Nanobody design against a bacterial cupin domain-containing protein

This site on a bacterial cupin domain-containing protein poses a problem of mixed chemistry. Charged side chains, histidines and backbone groups lie among prolines, methionines and phenylalanines, many of them in loops. A binder has to cover the nonpolar surface while leaving the polar groups with suitable partners.

Target sequence: MKILAEAAQETPVVTPEGAERRVLSYGPGLMLVEFTFKPGIVAPMHSHPHEQVGYIVSGALELTMDGHGTTRLGAGGSYYVPPGTMHGVTILEPTVLVDAFTPVRDDFLG

Starting nanobody (VHH): QVQLQESGGGLVQPGGSLRLSCAASGFTFSDYEMYWVRQAPEKGLEWVSTIDWDGKKKYYKESVKGRFTVSRDNAKNTLYLQMNSLKPEDAAQYYCATYDGGGYFGGKAYRGQGTQVTVSS

This is the structural model for those sequences.
């Protein structure tokens, strides 16, 4: 687990799509993660068993989620993704967001 | 152990069609979302399509909607991409992919060697 984290001190993992991922604080059942995106990055429609809430620190994106269509969100926007729900994101501006996952994304720790 | 092998690429003229196949082994294919991704020489890896585990939900990059169709045959452990009305910008190495662990952005990625699609007159 990691009780305290500062994003500036974390070395990012660059995803295949070019997003930067920084695992921040986490415990046994909850994890906070920061993502930084350049415009035009597309997170494909995908699912995972983890429940997720997100908050957009800066920038803008379009969120598409099964059952909820496509919604444009900017800074201060928030979203909830139920377990197993197909969702995807298109990044419209340089964007920083944070996501909280439960359970912990063990795949982010390796 | 996990193996993905793409085939069916080739040279076509603009407006032509190709059908790509991806043979899967070493995992329970019917439990996994599957993806088509592509890479052109001047570009990074680009998402093309997602199909859910039972094949009922299908998703496409905007620029290929209406031209490409993803499908799967879980009895044969095979993923397909039917590509119609091909354009020069579709030319790329095409890979089928899946992810183990936590979904697309975090899990261990598996891809085959790819199959080349070339579009030229």
């Amino acid at each position: 687990m990691k009780i305290l984290a500062e994003a500036a001190q974390e070395t990012p993992v660059v995803t295949p799509e070019g997003a930067e991922r920084r695992v921040l604080s986490y415990g046994p059942g909850l994890m906070l993660v920061e993502f930084t995106f350049k415009p035009g990055i597309v997170a494909p429609m995908h699912s995972h068993p983890h429940e997720q809430v997100g908050y957009i620190v800066s920038g803008a994106l379009e969120l598409t989620m099964d059952g909820h269509g496509t919604t444009r969100l900017g800074a201060g926007g928030s979203y909830y993704v139920p377990p197993g729900t197909m969702h995807g994101v298109t990044i419209l501006e340089p964007t920083v967001l944070v996501d909280a996952f439960t359970p912990v994304r063990d795949d982010f720790l390796g | 152990q996990v193996q993905l092998q793409e085939s069916g690429g080739g040279l076509v003229q603009p407006g032509g069609s190709l059908r790509l196949s991806c043979a899967a082994s070493g995992f329970t294919f019917s439990d996994y979302e599957m993806y088509w991704v592509r890479q052109a020489p001047e570009k990074g890896l680009e998402w093309v399509s997602t199909i859910d585990w039972d094949g009922k939900k299908k998703y496409y990059k905007e620029s290929v909607k209406g031209r490409f169709t993803v499908s799967r045959d879980n009895a044969k452990n095979t993923l397909y991409l039917q590509m119609n009305s091909l354009k020069p910008e579709d030319a790329a190495q095409y890979y089928c992919a899946t992810y183990d662990g936590g979904g697309y952005f975090g899990g261990k990625a598996y891809r085959g060697q790819g199959t080349q699609v070339t579009v030229s007159s």

All structures and outcomes here are computed predictions, and none is confirmed by experiment. Residues are numbered sequentially along each chain, not by an antibody scheme.

In the starting model, the binder's CDR1, CDR2 and framework Trp47 meet the target's Val42 to Ser47 stretch, along with Asp66 and Met86. CDR3 reaches toward target Glu17, Arg21, Arg105 and Asp107. Each mutant is made from, and compared with, the template, meaning the best design so far.

Mutant 1. Thr50Asp in CDR2 with Tyr104His in CDR3 gives a far poorer predicted binder. In the template, Thr50 hydrogen-bonds to the backbone of target Met45, while Tyr104 bonds to target Glu17 and lies against Pro44 and His46. The mutant cannot be placed reliably. A charge beside the target backbone or a smaller ring could each be costly, but their effects are not separated.

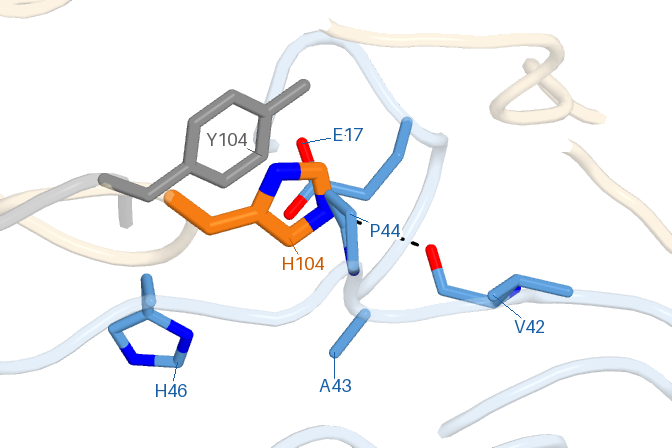
Tyr104His, with the old side chain gray, the new one orange, and target Glu17, Val42, Ala43, Pro44 and His46 blue. In every panel, a dashed line is a polar contact in that particular model; the discussion ignores those that don't recur across predictions.

Mutant 2. Gly102Asp in CDR3 makes a poorer predicted binder. The glycine backbone hydrogen-bonds to target Arg105. Aspartate rests against target His50 and Arg105 but lacks that bond and brings its negative charge close to target Asp107. Binder Glu33 also loses its packing against target Ser47. The lost contacts and charge repulsion are plausible costs in this template.

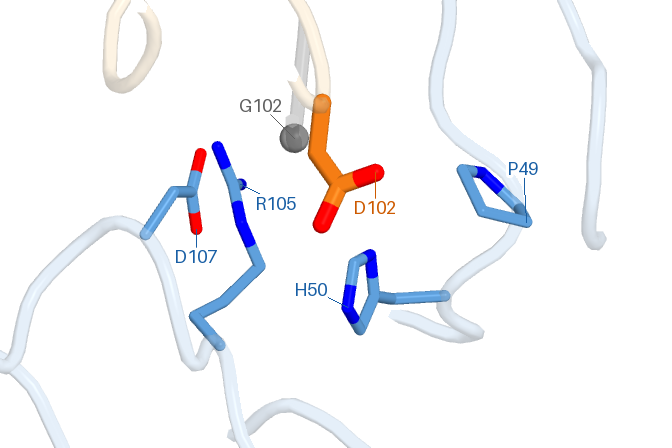
Gly102Asp beside target Pro49, His50, Arg105 and Asp107.

Mutant 3. With Tyr59Leu in CDR2, the design is a much poorer predicted binder. Tyrosine lies across target Met45, Asp66 and Met86 and hydrogen-bonds to Asp66, whereas the mutant has no dependable docking geometry. Leucine is hydrophobic but has neither ring nor hydroxyl, which suggests that hydrophobicity alone is insufficient here.

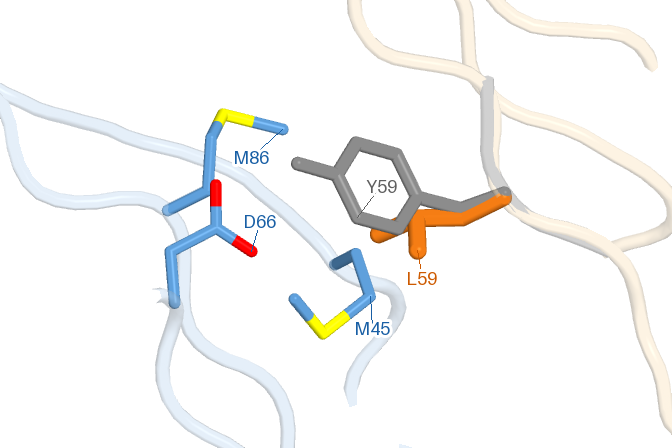
Tyr59Leu laid onto the template's pose, with target Met45, Asp66 and Met86.

Mutant 4. Glu33Arg in CDR1 and Tyr59Val in CDR2 yield a far poorer predicted binder. Glu33 hydrogen-bonds to both backbone and side chain of target Ser47 and touches Met86. Arginine replaces a hydrogen-bond acceptor with a longer donor, and valine cannot reproduce the tyrosine's bond to target Asp66. No convincing complex emerges, and either edit could be responsible.

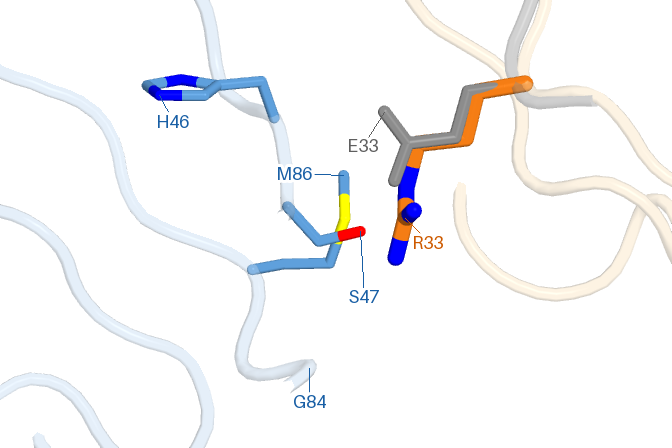
Glu33Arg overlaid on the template's pose, near target His46, Ser47, Gly84 and Met86.

Mutant 5. Pairing Glu33Tyr with Gly106His in CDR3 produces a much poorer predicted binder. The first edit removes the carboxylate that holds target Ser47. The second adds a ring where glycine only grazes target Arg21, Arg105, Asp107 and Phe108. The mutant's placement is uncertain, so lost bonds and crowding remain inferences.

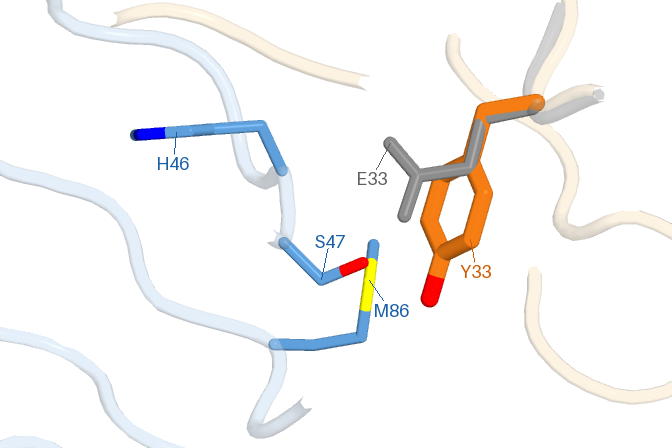
Glu33Tyr set onto the template's pose, with target His46, Ser47 and Met86.

Mutant 6. Tyr104Pro and Ala109Leu, both in CDR3, give a better predicted binder, and both enter the template. Proline gives up the tyrosine's bond to target Glu17 and sits against Ala43, Pro44 and His46. Leucine reaches target Pro16, where alanine has no steady contact. Binder Tyr99 and the Phe105 backbone now bond to target Glu17, and binder Tyr35 gains contact with target Pro44, although binder Gly107 loses its backbone bond to target Asp107. The loop appears to settle differently, but neither edit can be credited alone.

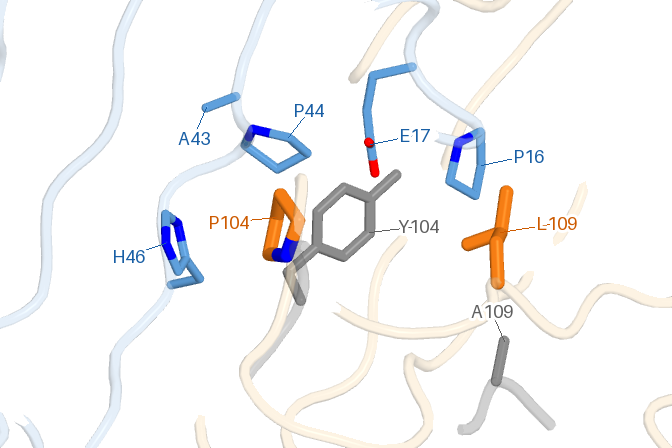
Tyr104Pro and Ala109Leu with target Pro16, Glu17, Ala43, Pro44 and His46.

Mutant 7. The CDR3 edits Tyr99His and Gly106Tyr leave a poorer predicted binder. His99 loses the tyrosine's bond to target Glu17 and only brushes Ser47. Tyr106 trades a backbone bond to target Arg21 for packing against Phe35, His46, His48, Phe101, Arg105 and Phe108. Binder Glu33, Tyr35 and Pro104 also lose some packing. The added surface apparently does not repay these losses.

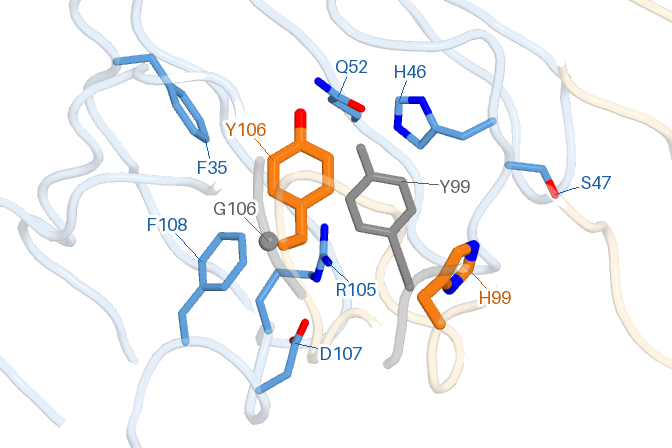
Gly106Tyr and Tyr99His among target Phe35, His46, Ser47, Gln52, Arg105, Asp107 and Phe108.

Mutant 8. Lys57Leu in CDR2 with Phe105Ser in CDR3 is a far poorer predicted binder. Lys57 forms a salt bridge with target Asp66, and Phe105 occupies a largely hydrophobic patch that includes target Ala19, Phe35, Phe37, Ile41, Val42 and Ala43. Leucine has no charge and serine offers little nonpolar surface, so either loss could explain why no reliable complex is modelled.

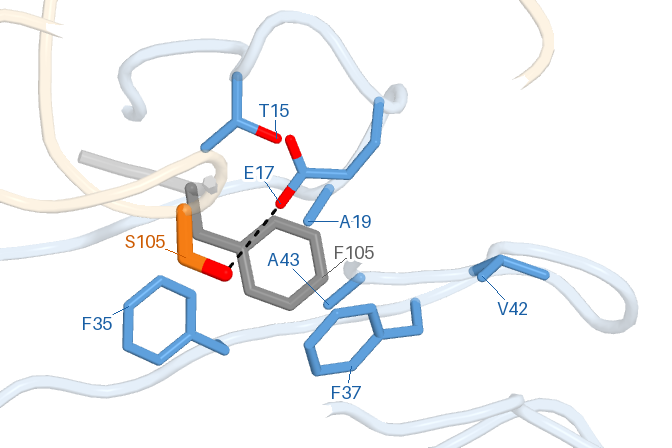
Phe105Ser with target Thr15, Glu17, Ala19, Phe35, Phe37, Val42 and Ala43.

Mutant 9. Combining Glu33Tyr with Pro104Thr makes a much poorer predicted binder. The template's Glu33 bonds to target Ser47, and its Pro104 fits against target Ala43, Pro44 and His46. The mutant finds no trustworthy orientation. Tyrosine probably cannot copy the carboxylate's bonding, and threonine may relax a loop shape that proline restrains.

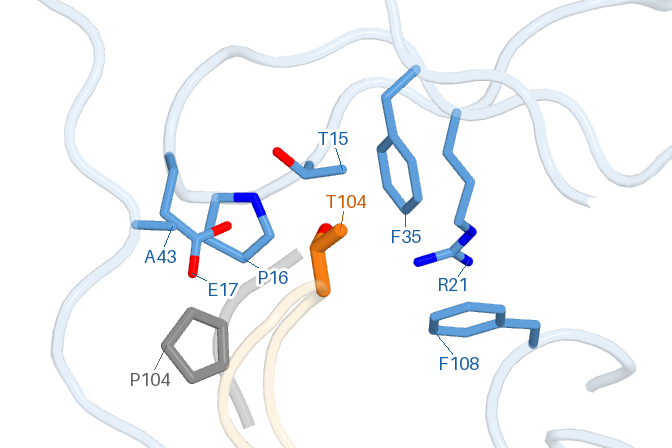
Pro104Thr with target Thr15, Pro16, Glu17, Arg21, Phe35, Ala43 and Phe108.

Mutant 10. Pro104Tyr with Phe105Thr results in a poorer predicted binder. The restored tyrosine meets target His46 and His48, without proline's contacts to Ala43 and Pro44. Thr105 only skims the target, losing the hydrophobic patch and the backbone bonds to target Glu17 and Arg21. Binder Tyr99 also loses its bond to target Glu17. Vacating the patch is a likely cost, though the edit at 104 may contribute.

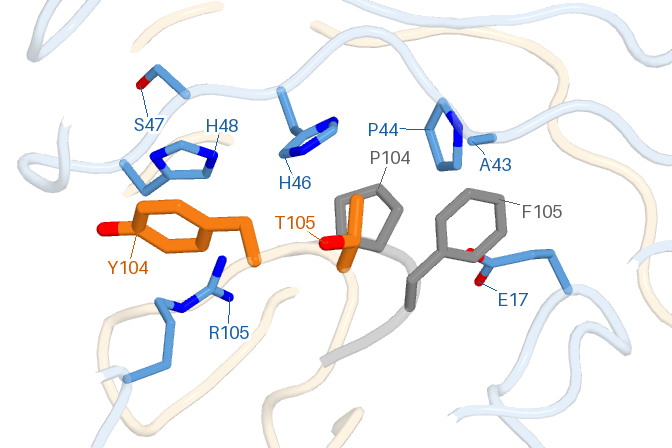
Phe105Thr and Pro104Tyr near target Glu17, Ala43, Pro44, His46, Ser47, His48 and Arg105.

Mutant 11. Glu33Ala and Gly106Trp together give a far poorer predicted binder. Alanine cannot make the glutamate's bonds to target Ser47, and tryptophan adds bulk where the glycine backbone bonds to target Arg21. With no credible arrangement of the complex, the contribution of each edit stays unknown.

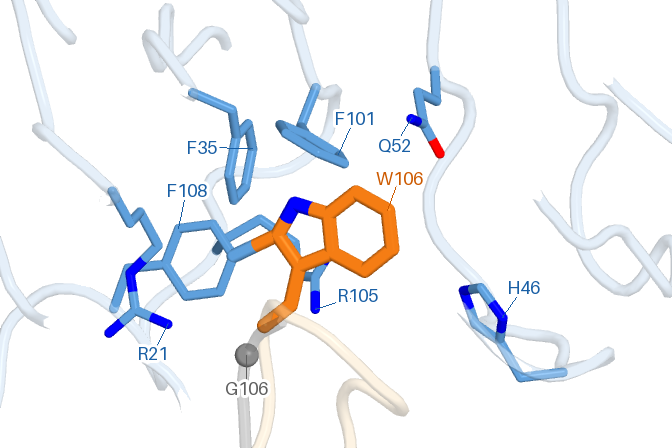
Gly106Trp among target Arg21, Phe35, His46, Gln52, Phe101, Arg105 and Phe108.

Mutant 12. Carrying Lys57Glu and Pro104Ile, the design is a much poorer predicted binder. Glutamate replaces the salt-bridge partner of target Asp66 with a like charge, and isoleucine puts a branched side chain where proline meets target Ala43, Pro44 and His46. Repulsion and an altered loop are both plausible, but the docking is too uncertain to show either.

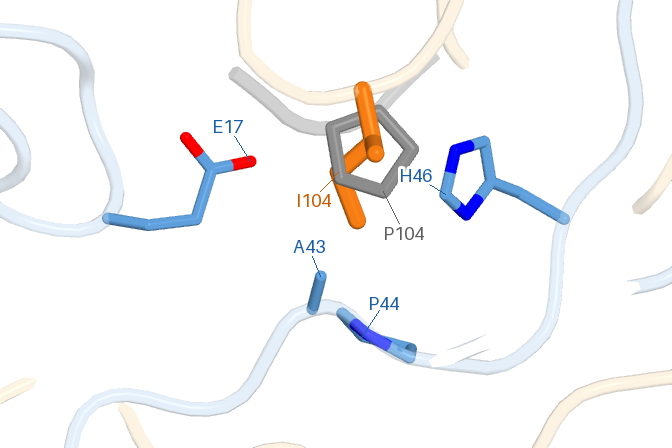
Pro104Ile beside target Glu17, Ala43, Pro44 and His46.

Mutant 13. Pro104Tyr with Phe105Trp is a poorer predicted binder. Tyr104 keeps proline's contacts and adds a hydrogen bond to target Glu17. Trp105 stays on the hydrophobic patch, retains the backbone bond to target Arg21 and gains Thr15, but loses Ile41, Val42 and the backbone bond to Glu17. The larger rings may fit less well together, although the contacts give no decisive reason.

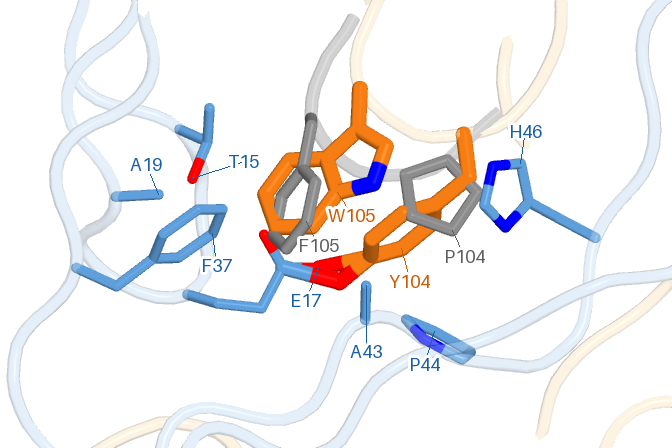
Phe105Trp and Pro104Tyr with target Thr15, Glu17, Ala19, Phe37, Ala43, Pro44 and His46.

Mutant 14. Glu33Ile and Pro104Leu produce a far poorer predicted binder. Isoleucine has no side-chain acceptor for target Ser47, and leucine lacks the ring that constrains the binder's backbone beside target Pro44 and His46. No well-defined complex results. Every replacement of Glu33 so far accompanies a large decline, which suggests that it matters, though each comes with another edit.

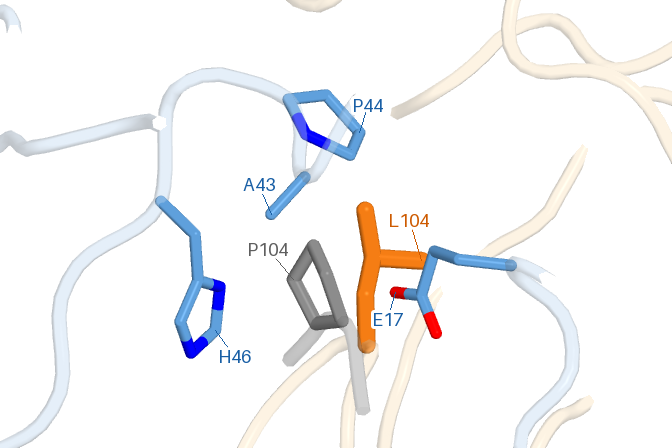
Pro104Leu near target Glu17, Ala43, Pro44 and His46.

Mutant 15. Pro104Ile with Phe105Trp makes a much poorer predicted binder. Ile104 retains proline's contacts and adds packing against target Glu17 and a backbone bond to Arg105. Trp105 covers most of the patch but lacks target Val42 and the backbone bond to Glu17. These contacts do not explain the size of the decline. Mutant 13 differs only at position 104, so isoleucine appears less suitable than tyrosine beside Trp105, perhaps because it branches close to the backbone.

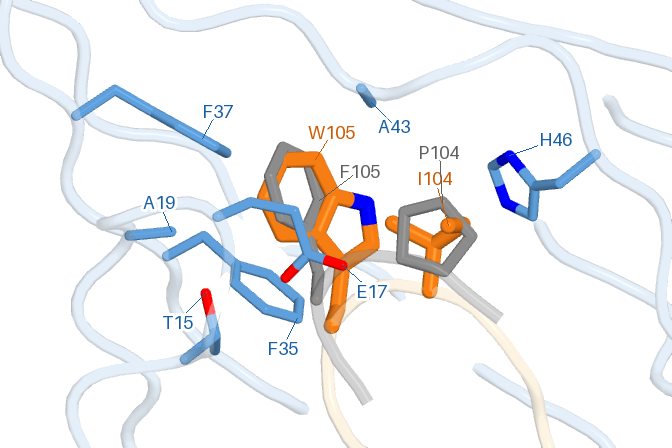
Phe105Trp and Pro104Ile with target Thr15, Glu17, Ala19, Phe35, Phe37, Ala43 and His46.

Mutant 16. Lys56Ser in CDR2 and Gly102Asp in CDR3 yield a better predicted binder, and both are carried forward. Neither residue at 56 has a steady target contact. Asp102 keeps glycine's backbone bonds to target Arg105 and Asp107 and adds contact with His50, despite the like charge of Asp107. Binder Phe105 gains target Thr15 and loses Val42, and binder Pro104 loses target Ala43. Gly102Asp alone is unfavorable in mutant 2, where the bond to target Arg105 disappears. The revised CDR3 may accommodate it better, or Lys56Ser may supply the gain.

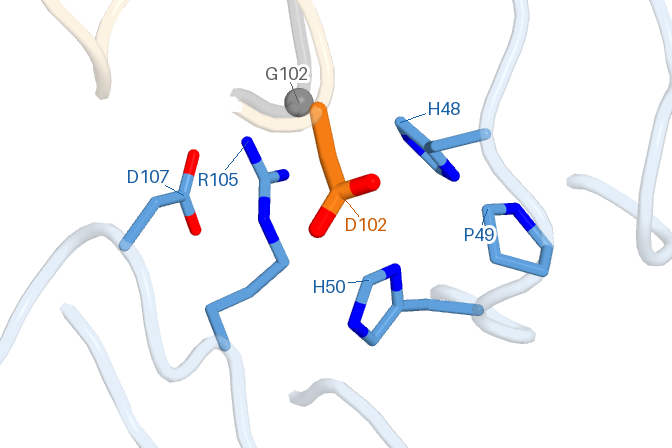
Gly102Asp beside target His48, Pro49, His50, Arg105 and Asp107.

Mutant 17. Tyr35Trp in CDR1 gives a far poorer predicted binder. Both rings rest against target Pro44 and His46, and tryptophan adds a hydrogen bond to the backbone of target Met45. The contacts therefore do not account for the result, though the larger ring may be hard to accommodate.

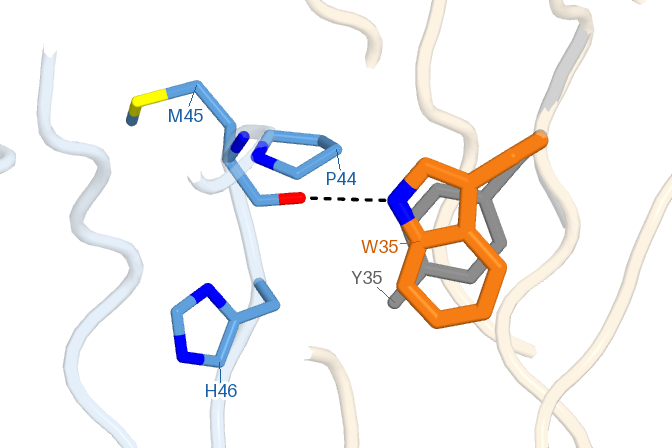
Tyr35Trp with target Pro44, Met45 and His46.

Mutant 18. With Trp53Gln in CDR2, the design is a better predicted binder and becomes the template. Neither side chain consistently touches the target, so contacts offer no explanation. Replacing a bulky aromatic group with a flexible polar one may act indirectly on the loop.

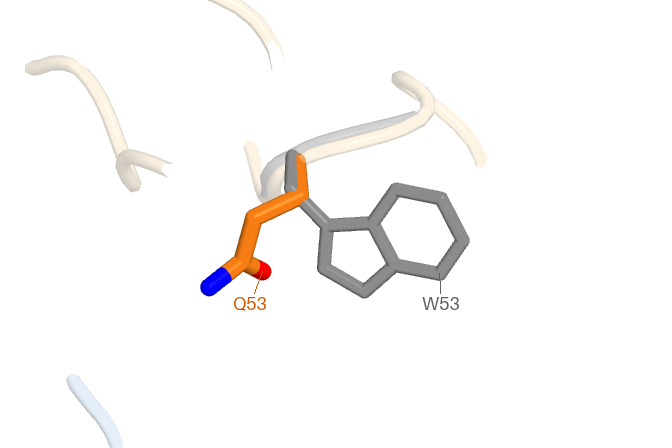
Trp53Gln, with no target residue close enough to be drawn.

The best design is mutant 18, which carries Trp53Gln, Lys56Ser, Gly102Asp, Tyr104Pro and Ala109Leu. It is a far better predicted binder than the starting nanobody, and its interface is modelled with moderate confidence.

Final sequence: QVQLQESGGGLVQPGGSLRLSCAASGFTFSDYEMYWVRQAPEKGLEWVSTIDQDGSKKYYKESVKGRFTVSRDNAKNTLYLQMNSLKPEDAAQYYCATYDGDGPFGGKLYRGQGTQVTVSS

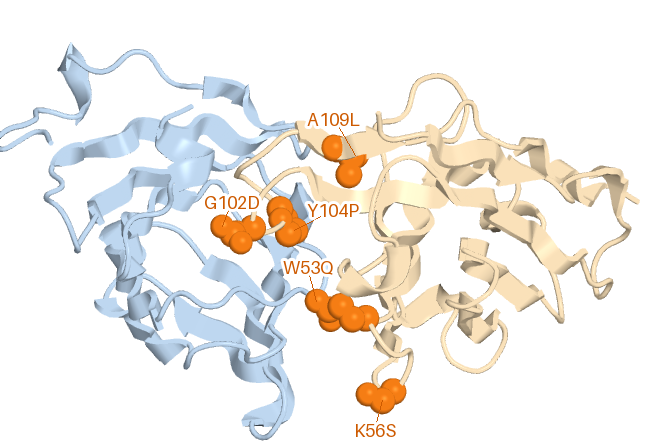
The whole final complex, with the target pale blue, the binder pale orange, and side chains that differ from the start as orange spheres.

The predictions favor a binder that preserves the CDR1 and CDR2 contacts around the target's Pro44 to Ser47 loop. Single edits support tyrosine over leucine at binder position 59, where it covers target Met45 and Met86 and bonds to Asp66, and tyrosine over tryptophan at binder position 35. Paired edits suggest keeping a carboxylate at binder position 33 for target Ser47 and a positive charge at 57 for target Asp66. Binder Thr50 offers a small hydrogen-bonding group to the target's Met45 backbone, and binder Trp47, which is untested, adds aromatic packing.

In CDR3, the favored combination has a compact proline at 104, phenylalanine at 105 on the hydrophobic patch around target Phe35 and Phe37, and leucine at 109 against target Pro16. Binder Tyr99 and the backbones of Phe105 and Gly106 supply hydrogen bonds to target Glu17 and Arg21. These preferences all rest on paired edits. Aspartate at binder position 102 is favored only in the revised loop together with Ser56, while glutamine at 53 helps without a steady target contact.

The predictions argue against removing the polar partners of target Ser47, Asp66 and Glu17, putting small polar residues at binder position 105, or adding bulk at 35 and 106. Extra contacts alone are a weak guide, since several mutants gain them and are still poorer predicted binders.